The binder, a nanobody, covered a mostly helical face and an adjoining strand of the target, a RelE/ParE family toxin of a type II toxin-antitoxin system from Gammaproteobacteria. All structures and effects on binding were computed, not measured.

Target sequence: MTYKLTNKAAADYARLYQYGIENFGYEQAECYAEGMEQRFEAIGNSPFMYPLADQYLEGCRRSVYGVHSIYYRQSQACAEIVRIISREDIEEALK

Starting nanobody: QVQLVETGGGLVQPGGSLRLSCAASGFNISTALMGWARQVPGKGLEWVSYIRSEGLIMYQDSVKGRFTISRDNAKSTVYLQMNSLKPEDTAVYYCATIYKDPSTGRAPESWGQGTQVTVSS

Modelled complex:
């Protein structure tokens, strides 16, 4: 594994799964979550591939997956996923 | 209706092992996000592991390689095998689920009562 999730990012992950299963059902939520996890792997393998996002979270980069923005910081050992925020909820989530 | 009951906690020496079980009732765990979190003394709640129905698994970095989450859908049970335990693993461990209630369409987080794990010499 070349990435890790902070406690906030793990809570964000649970929340996005909750939203998906409530609104789109089990199969679509699973498919979206699988794609999200594959994006975590891509971030860990190529952490400089996605643009800087200092305007939203200082020191972070942003990878857009579906309707969510994945904010992360790079380190020598791995990429640290800091937040996973829906584009509709950016103002609330970044407070 | 949704019930989660954790068992298997206890006192163990550093380097030891414990296996936690989470018995689930009132829903089908095969179509739910299942997971473990822990309340560490003096700290907030922190996630430990998630397991989705397709068997895809995520671990908090500090437990990778030492803890293994698994599930047995036929027994409606999720497990957390904890090896190479350290004093910092001391916590109340909670099982949690996100499952869509077909009557309400909502999928609130549901939690068990927790089981104490103490790693001490």
């Amino acid at each position: 594994m070349t990435y890790k999730l902070t406690n906030k990012a793990a809570a964000d992950y649970a929340r996005l799964y909750q939203y998906g299963i409530e609104n789109f059902g089990y199969e679509q939520a699973e498919c979206y979550a699988e794609g999200m996890e594959q994006r975590f792997e891509a971030i860990g393998n190529s952490p400089f591939m996605y643009p800087l996002a200092d305007q939203y979270l200082e020191g972070c980069r942003r990878s857009v997956y579906g309707v969510h923005s994945i904010y992360y910081r790079q380190s020598q050992a791995c990429a640290e996923i800091v937040r996973i925020i829906s584009r509709e909820d950016i103002e609330e989530a970044l407070k | 209706q949704v019930q989660l009951v954790e068992t298997g906690g206890g006192l163990v020496q550093p380097g030891g092992s414990l296996r936690l079980s989470c018995a689930a009732s009132g829903f089908n765990i095969s179509t739910a996000l299942m997971g473990w979190a822990r309340q560490v003394p003096g700290k907030g709640l922190e996630w430990v592991s998630y397991i989705r129905s397709e068997g895809l698994i995520m671990y908090q970095d500090s437990v990778k390689g030492r803890f293994t989450i698994s599930r047995d859908n036929a027994k409606s049970t999720v497990y957390l095998q904890m090896n190479s335990l350290k004093p910092e693993d001391t916590a109340v461990y909670y099982c949690a689920t996100i499952y869509k209630d077909p009557s309400t369409g909502r999928a609130p987080e549901s939690w068990g009562q927790g089981t104490q794990v103490t790693v001490s010499s």

The covered surface ran from target Lys4 and Leu5, past Ala10, Tyr13, Ala14 and Tyr17, to the acidic Glu22, Glu30 and Glu37. Numbering is sequential along each chain, rather than by an antibody scheme. All replacements were in the binder, and each candidate was made from and compared with the template, the best design up to that point.

## Candidate 1

Thr31Asp, in CDR1, reduced predicted binding. Threonine had packed against target Tyr26, whereas aspartate only grazed it. A carboxylate was probably a poorer partner for the ring than threonine's methyl group.

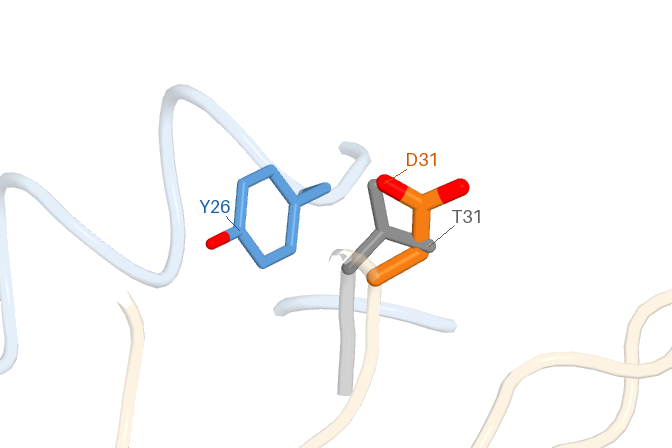
Thr31Asp beside target Tyr26, with the old side chain gray, the new one orange and target residues blue. Here and below, any dashes link polar atoms that lie close in one sampled model; the description keeps to bonds found in a majority of the models.

## Candidate 2

Leu33Ile, also in CDR1, was predicted to bind far worse. Leucine had rested on target Tyr17, but its isomer yielded no reliable model of the complex. Branching next to the backbone may have fitted this site poorly.

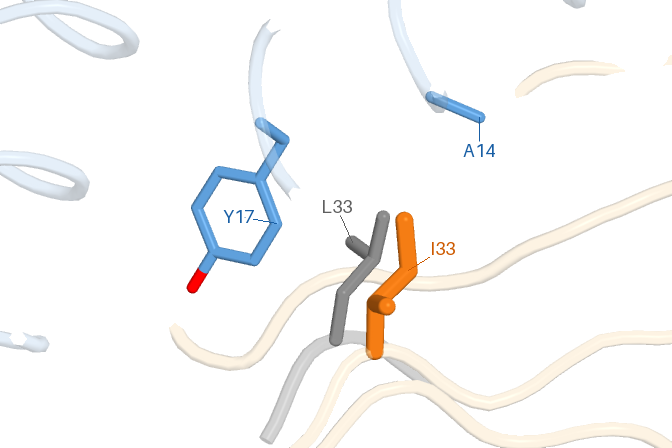
Leu33Ile with target Ala14 and Tyr17.

## Candidate 3

With Ile98Met, in CDR3, predicted affinity fell sharply. Isoleucine had lain against target Ala14, Tyr17 and Gln18; with methionine, the binder could not be placed with confidence. Hydrophobicity alone was apparently insufficient, and a compact shape may have mattered.

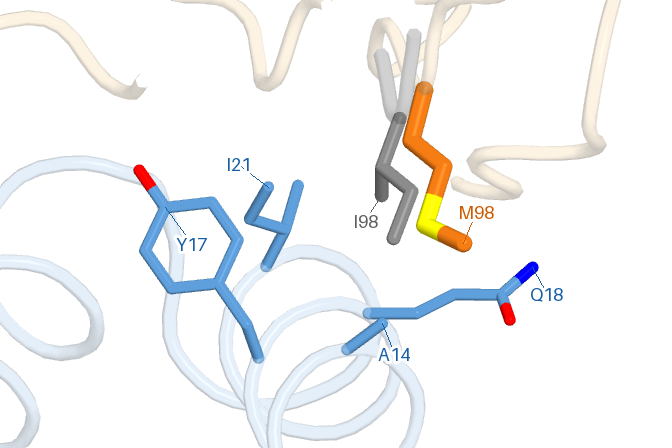
Ile98Met with target Ala14, Tyr17, Gln18 and Ile21.

## Candidate 4

Ile98Arg ranked far worse and gave no dependable pose. It put a long, charged side chain where isoleucine had packed on the target helix, plausibly a costly place to bury a charge.

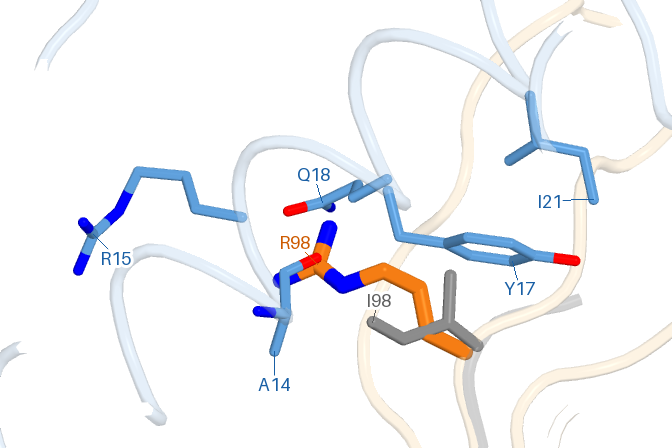
Ile98Arg laid onto the template's pose, with target Ala14, Arg15, Tyr17, Gln18 and Ile21.

## Candidate 5

Glu109Asn, in CDR3, was expected to hurt binding. Glutamate had only brushed target Ala14 and Gln18, and asparagine brushed Gln18 alone. Such marginal contacts did not explain the loss.

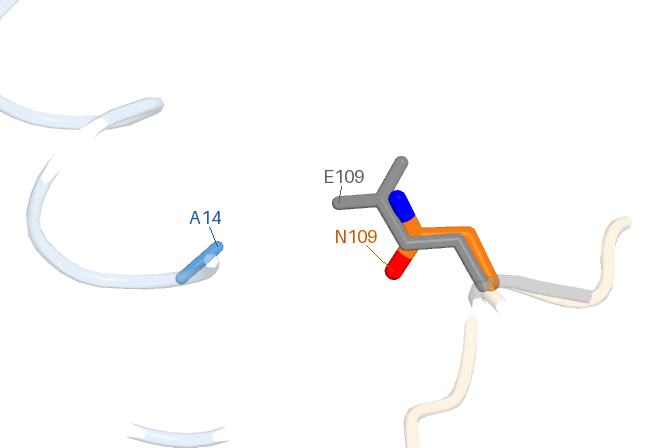
Glu109Asn near target Ala14.

## Candidate 6

Leu33Tyr/Arg52Lys/Ser53Tyr/Gly105Asn greatly reduced predicted binding, and the pose became uncertain. In the template, Arg52 of CDR2 had hydrogen-bonded to target Tyr13 and formed salt bridges with Glu30 and Glu37, a network that lysine's single amino group might not span. Leu33 and Ser53 had also made contacts, and Gly105 hardly any, so no one replacement could be blamed.

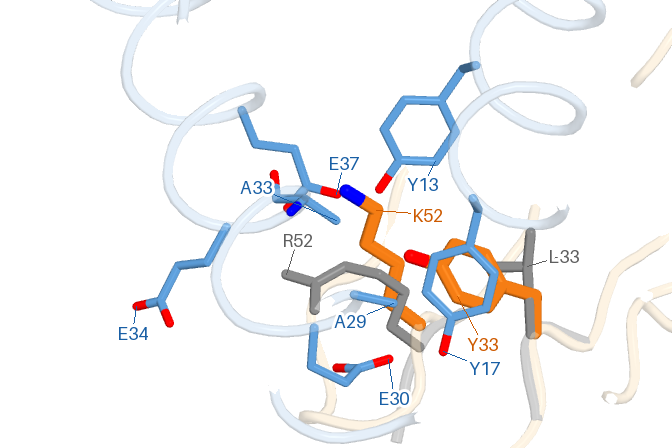
Arg52Lys and Leu33Tyr laid onto the template's pose, with target residues including Tyr13, Tyr17, Glu30 and Glu37.

## Candidate 7

Predicted affinity dropped steeply with Tyr50Phe, in CDR2. Tyrosine had packed on target Ala10 and Tyr13 and hydrogen-bonded to the Ala10 backbone. Removing only its hydroxyl left no trustworthy pose, suggesting that this bond helped to anchor the binder.

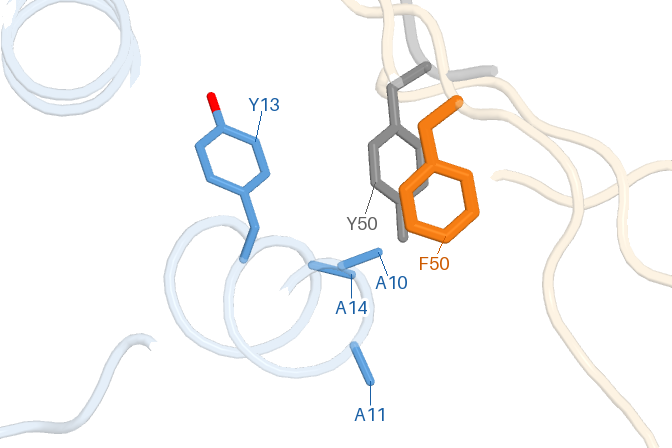
Tyr50Phe with target Ala10, Ala11, Tyr13 and Ala14.

## Candidate 8

Met58Ser/Ile98Arg/Arg106Lys/Ala107Thr was predicted to bind far worse, with no reliable placement. Met58 had packed on target Tyr13 and Phe40, while Arg106 and Ala107 had both engaged target Glu22. Ile98Arg had been very damaging alone and could have accounted for the result.

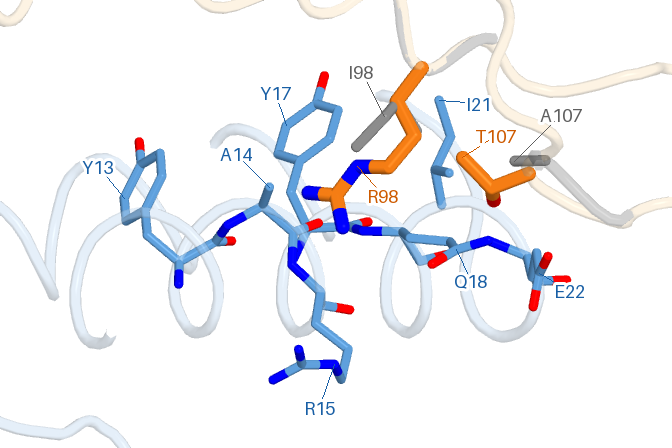
Ile98Arg and Ala107Thr laid onto the template's pose, with target residues including Ala14, Tyr17, Gln18 and Glu22.

## Candidate 9

Ser53Asn, in CDR2, left predicted binding essentially unchanged. Serine had hydrogen-bonded to target Tyr26 and Glu30; asparagine scarcely reached either, and binder Arg52 lost its bond to the Glu30 backbone. These bonds seemed to contribute little overall. The template kept serine.

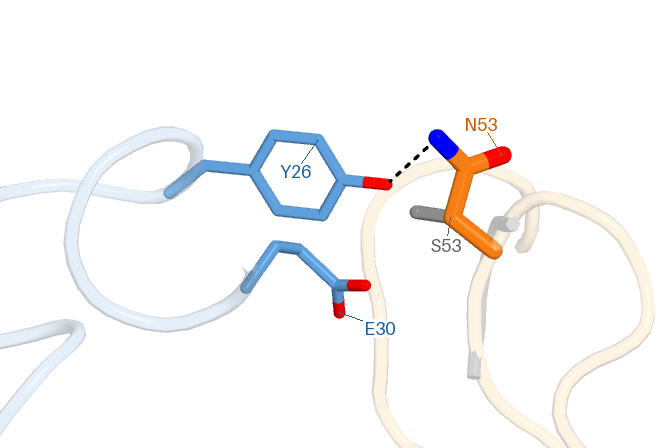
Ser53Asn with target Tyr26 and Glu30.

## Candidate 10

Tyr50Asn ranked far worse, and its pose was unresolved. Asparagine could donate hydrogen bonds but was probably too short to replace tyrosine against target Ala10 and Tyr13. Taken with Tyr50Phe, this suggested a need for a hydroxyl held out by a ring.

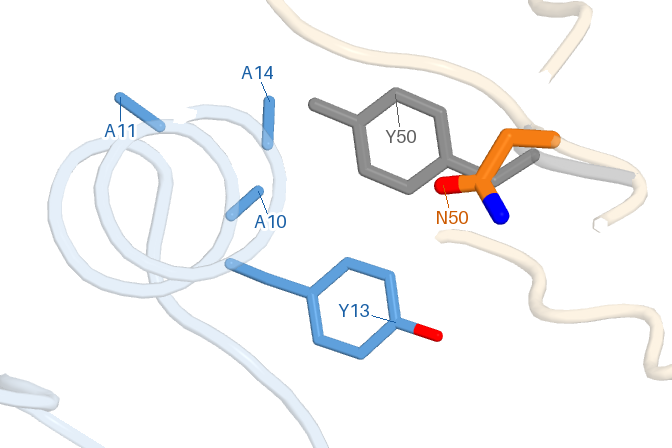
Tyr50Asn laid onto the template's pose, with target Ala10, Ala11, Tyr13 and Ala14.

## Candidate 11

Met58Trp, in CDR2, improved predicted binding. Methionine had contacted target Tyr13 and Phe40; tryptophan instead packed on Asn7 and Ala10 and hydrogen-bonded to the Leu5 backbone. An indole, offering both a broad face and a donor, seemed to suit this edge of the site.

Binder Trp47, in the framework, gave up its contacts with target Asn7 and Ala10. Meanwhile, binder Leu56 gained packing on target Tyr13 and a backbone hydrogen bond to Glu37, and binder Asp61 formed a salt bridge with target Lys4. This candidate became the template.

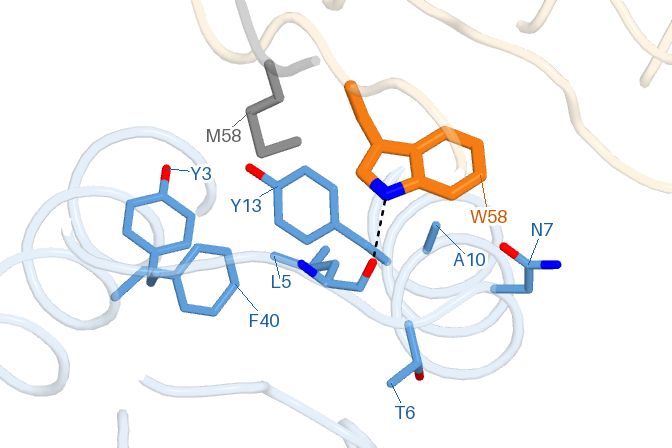
Met58Trp with target residues including Leu5, Asn7, Ala10, Tyr13 and Phe40.

## Candidate 12

Thr31Ser/Leu56Ile/Ile98Arg/Lys100Arg sharply lowered predicted affinity and produced no credible complex. In the template, Thr31 had contacted target Tyr26, Leu56 had met Tyr3, Tyr13 and Glu37, and Lys100 had rested on Ile21. The presence of Ile98Arg again prevented any judgment of the other replacements.

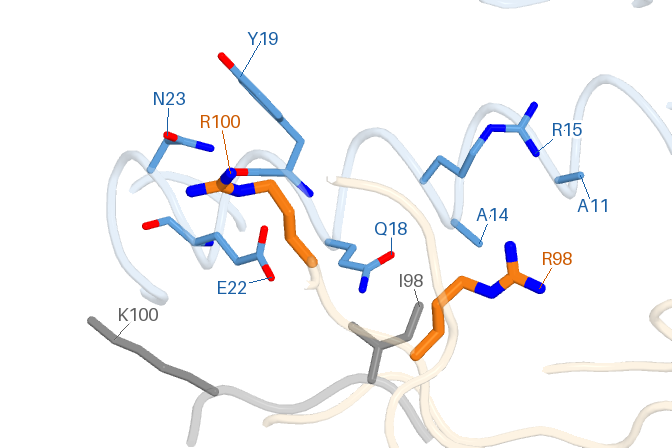
Ile98Arg and Lys100Arg laid onto the template's pose, with target residues including Ala14, Gln18 and Glu22.

## Candidate 13

Ala32Leu/Leu33Phe/Ser53Ile/Arg106Lys was predicted to bind better. In CDR1, Leu32 packed on target Glu30, where alanine had made no steady contact, and Phe33 added target Tyr13 to leucine's contacts with Ala14 and Tyr17. Ile53 lost serine's hydrogen bond to Glu30, and position 106 remained barely in contact with Glu22.

Elsewhere, binder Lys100 gained packing on target Glu22 and hydrogen bonds to Glu22 and Tyr26, while binder Thr31 no longer packed on Tyr26. Fuller nonpolar packing may have supplied the gain, although no replacement was isolated. All four were carried into the new template.

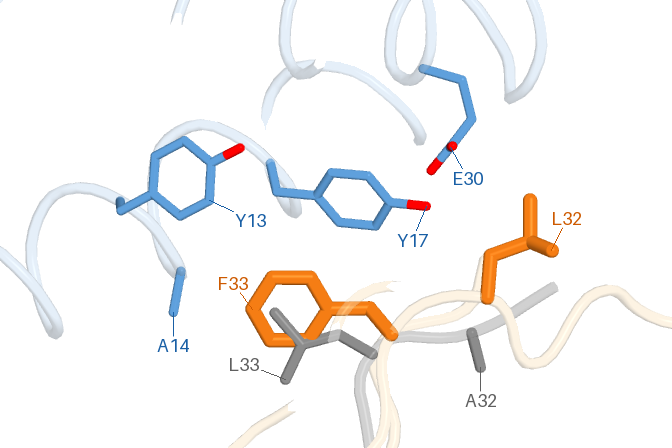
Leu33Phe and Ala32Leu with target Tyr13, Ala14, Tyr17 and Glu30.

## Candidate 14

Phe33Leu/Trp58Ser/Ile98Gly/Tyr99Arg ranked far worse, without a dependable pose. It shrank or removed three side chains that had packed on the target between Leu5 and Gln18, whereas Tyr99 had been peripheral. Lost packing was a likely cause, but it could not be assigned to one position.

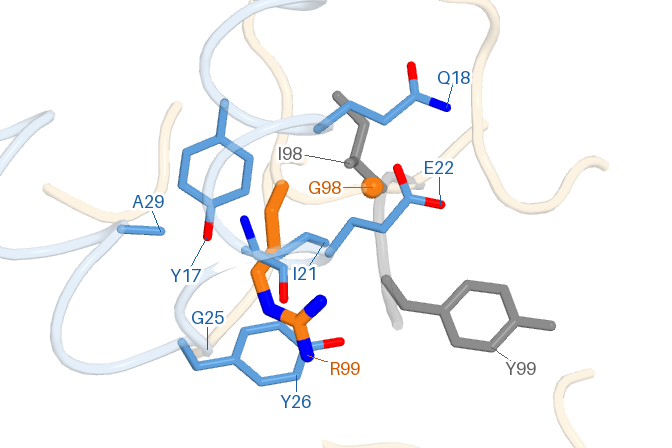
Tyr99Arg and Ile98Gly laid onto the template's pose, with target residues including Tyr17, Gln18, Ile21 and Tyr26.

## Candidate 15

Lys100Arg, in CDR3, was expected to hurt binding severely, and the binder's placement became doubtful. Lysine had packed on target Ile21, Glu22 and Tyr26 and hydrogen-bonded to the Glu22 backbone. Since the charge was retained, arginine's bulkier tip may have been the obstacle.

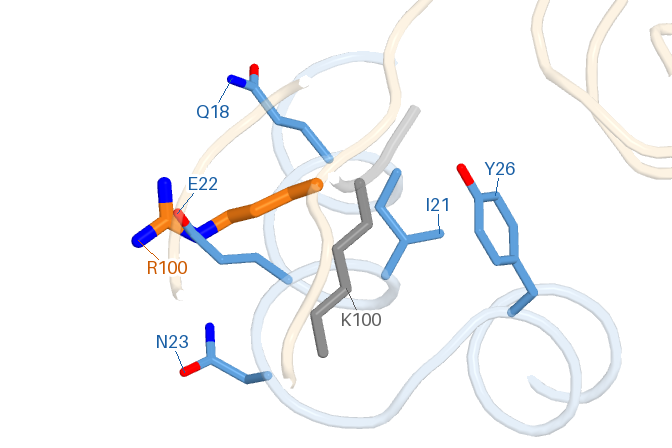
Lys100Arg laid onto the template's pose, with target residues including Ile21, Glu22 and Tyr26.

## Candidate 16

Predicted binding was greatly reduced by Phe33Met/Tyr99Arg/Lys106Arg/Pro108Glu. Met33 kept contact with target Ala14 and Tyr17 but lost Tyr13, while positions 99 and 108 stayed marginal. Arg106 gained a salt bridge with target Glu22, and binder Arg52 a hydrogen bond to Tyr13. However, binder Leu32, Trp47 and Asp61 lost their contacts with target Glu30, Ala14 and Lys4, respectively. These scattered losses may have outweighed the gains.

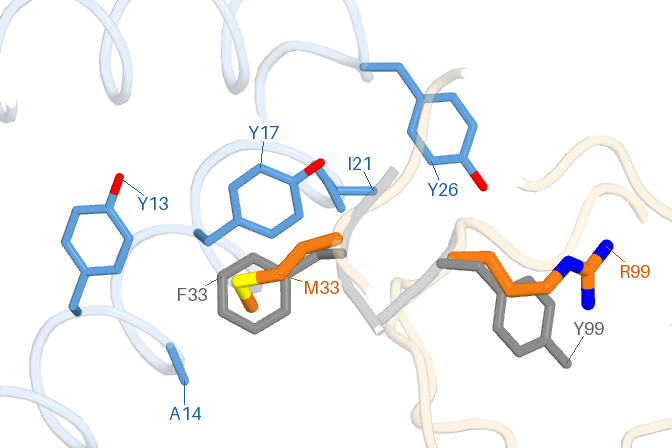
Phe33Met and Tyr99Arg with target Tyr13, Ala14, Tyr17, Ile21 and Tyr26.

## Candidate 17

Ser30Tyr, in CDR1, ranked about level with the template. Both side chains packed on target Tyr26, so the added ring apparently found nothing more to engage. Serine was retained.

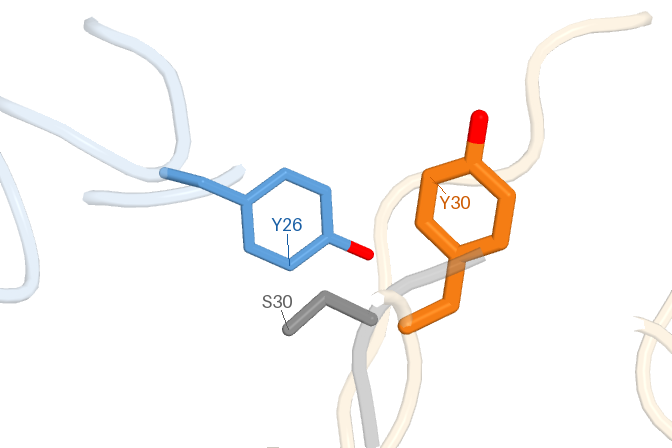
Ser30Tyr beside target Tyr26.

## Candidate 18

Predicted affinity fell with Tyr99Ser, in CDR3. Tyrosine had only skimmed target Ile21 and Tyr26, and serine made no lasting contact. Yet binder Phe33 lost its packing on target Tyr13, and binder Lys100 its packing on Ile21 and Glu22, suggesting that Tyr99 had supported its neighbors.

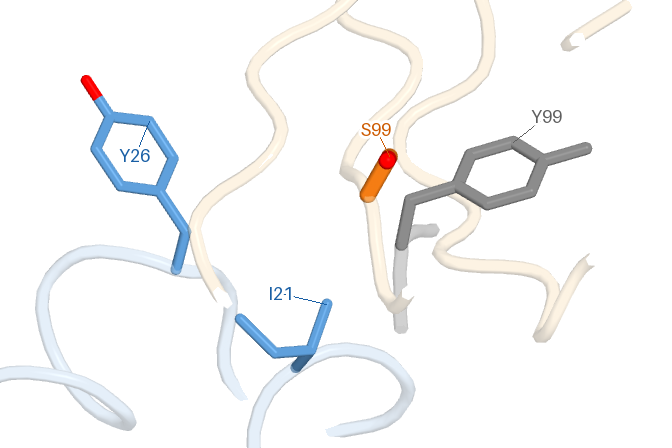
Tyr99Ser with target Ile21 and Tyr26.

## Preferences of the target

Candidate 13 was the best design overall. It carried Ala32Leu/Leu33Phe/Ser53Ile/Met58Trp/Arg106Lys, had a confidently modelled interface and was predicted to bind far better than the starting nanobody.

Final sequence: QVQLVETGGGLVQPGGSLRLSCAASGFNISTLFMGWARQVPGKGLEWVSYIRIEGLIWYQDSVKGRFTISRDNAKSTVYLQMNSLKPEDTAVYYCATIYKDPSTGKAPESWGQGTQVTVSS

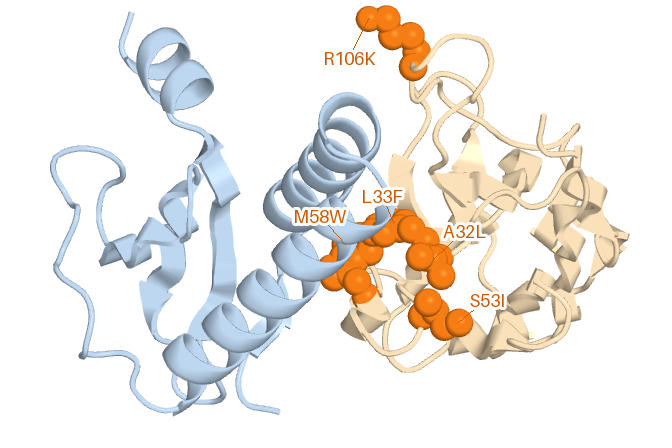
The final complex, with the target pale blue, the binder pale orange and side chains that differ from the start shown as orange spheres.

The predictions favored close, shape-specific packing on target Ala10, Tyr13, Ala14 and Tyr17. This came from binder Tyr50 with its hydroxyl, the compact Ile98 and Phe33, although phenylalanine was favored only in combination, as was Leu32. At the strand end of the site, they favored tryptophan at binder position 58, pairing a broad ring with a hydrogen bond to the target Leu5 backbone, alongside the salt bridge from binder Asp61 to target Lys4.

The target's acidic residues were met by binder Lys100 at Glu22, apparently supported by Tyr99, and by binder Arg52 at Glu30 and Glu37, though Arg52 was never varied alone. Binder positions 30 and 53 appeared more tolerant. The predictions disfavored charge at 98, acid at 31, serine at 99 and asparagine at 50 or 109. They also argued strongly against the seemingly conservative Leu33Ile, Tyr50Phe, Ile98Met and Lys100Arg, so matching a side chain's chemical class was not enough on this surface.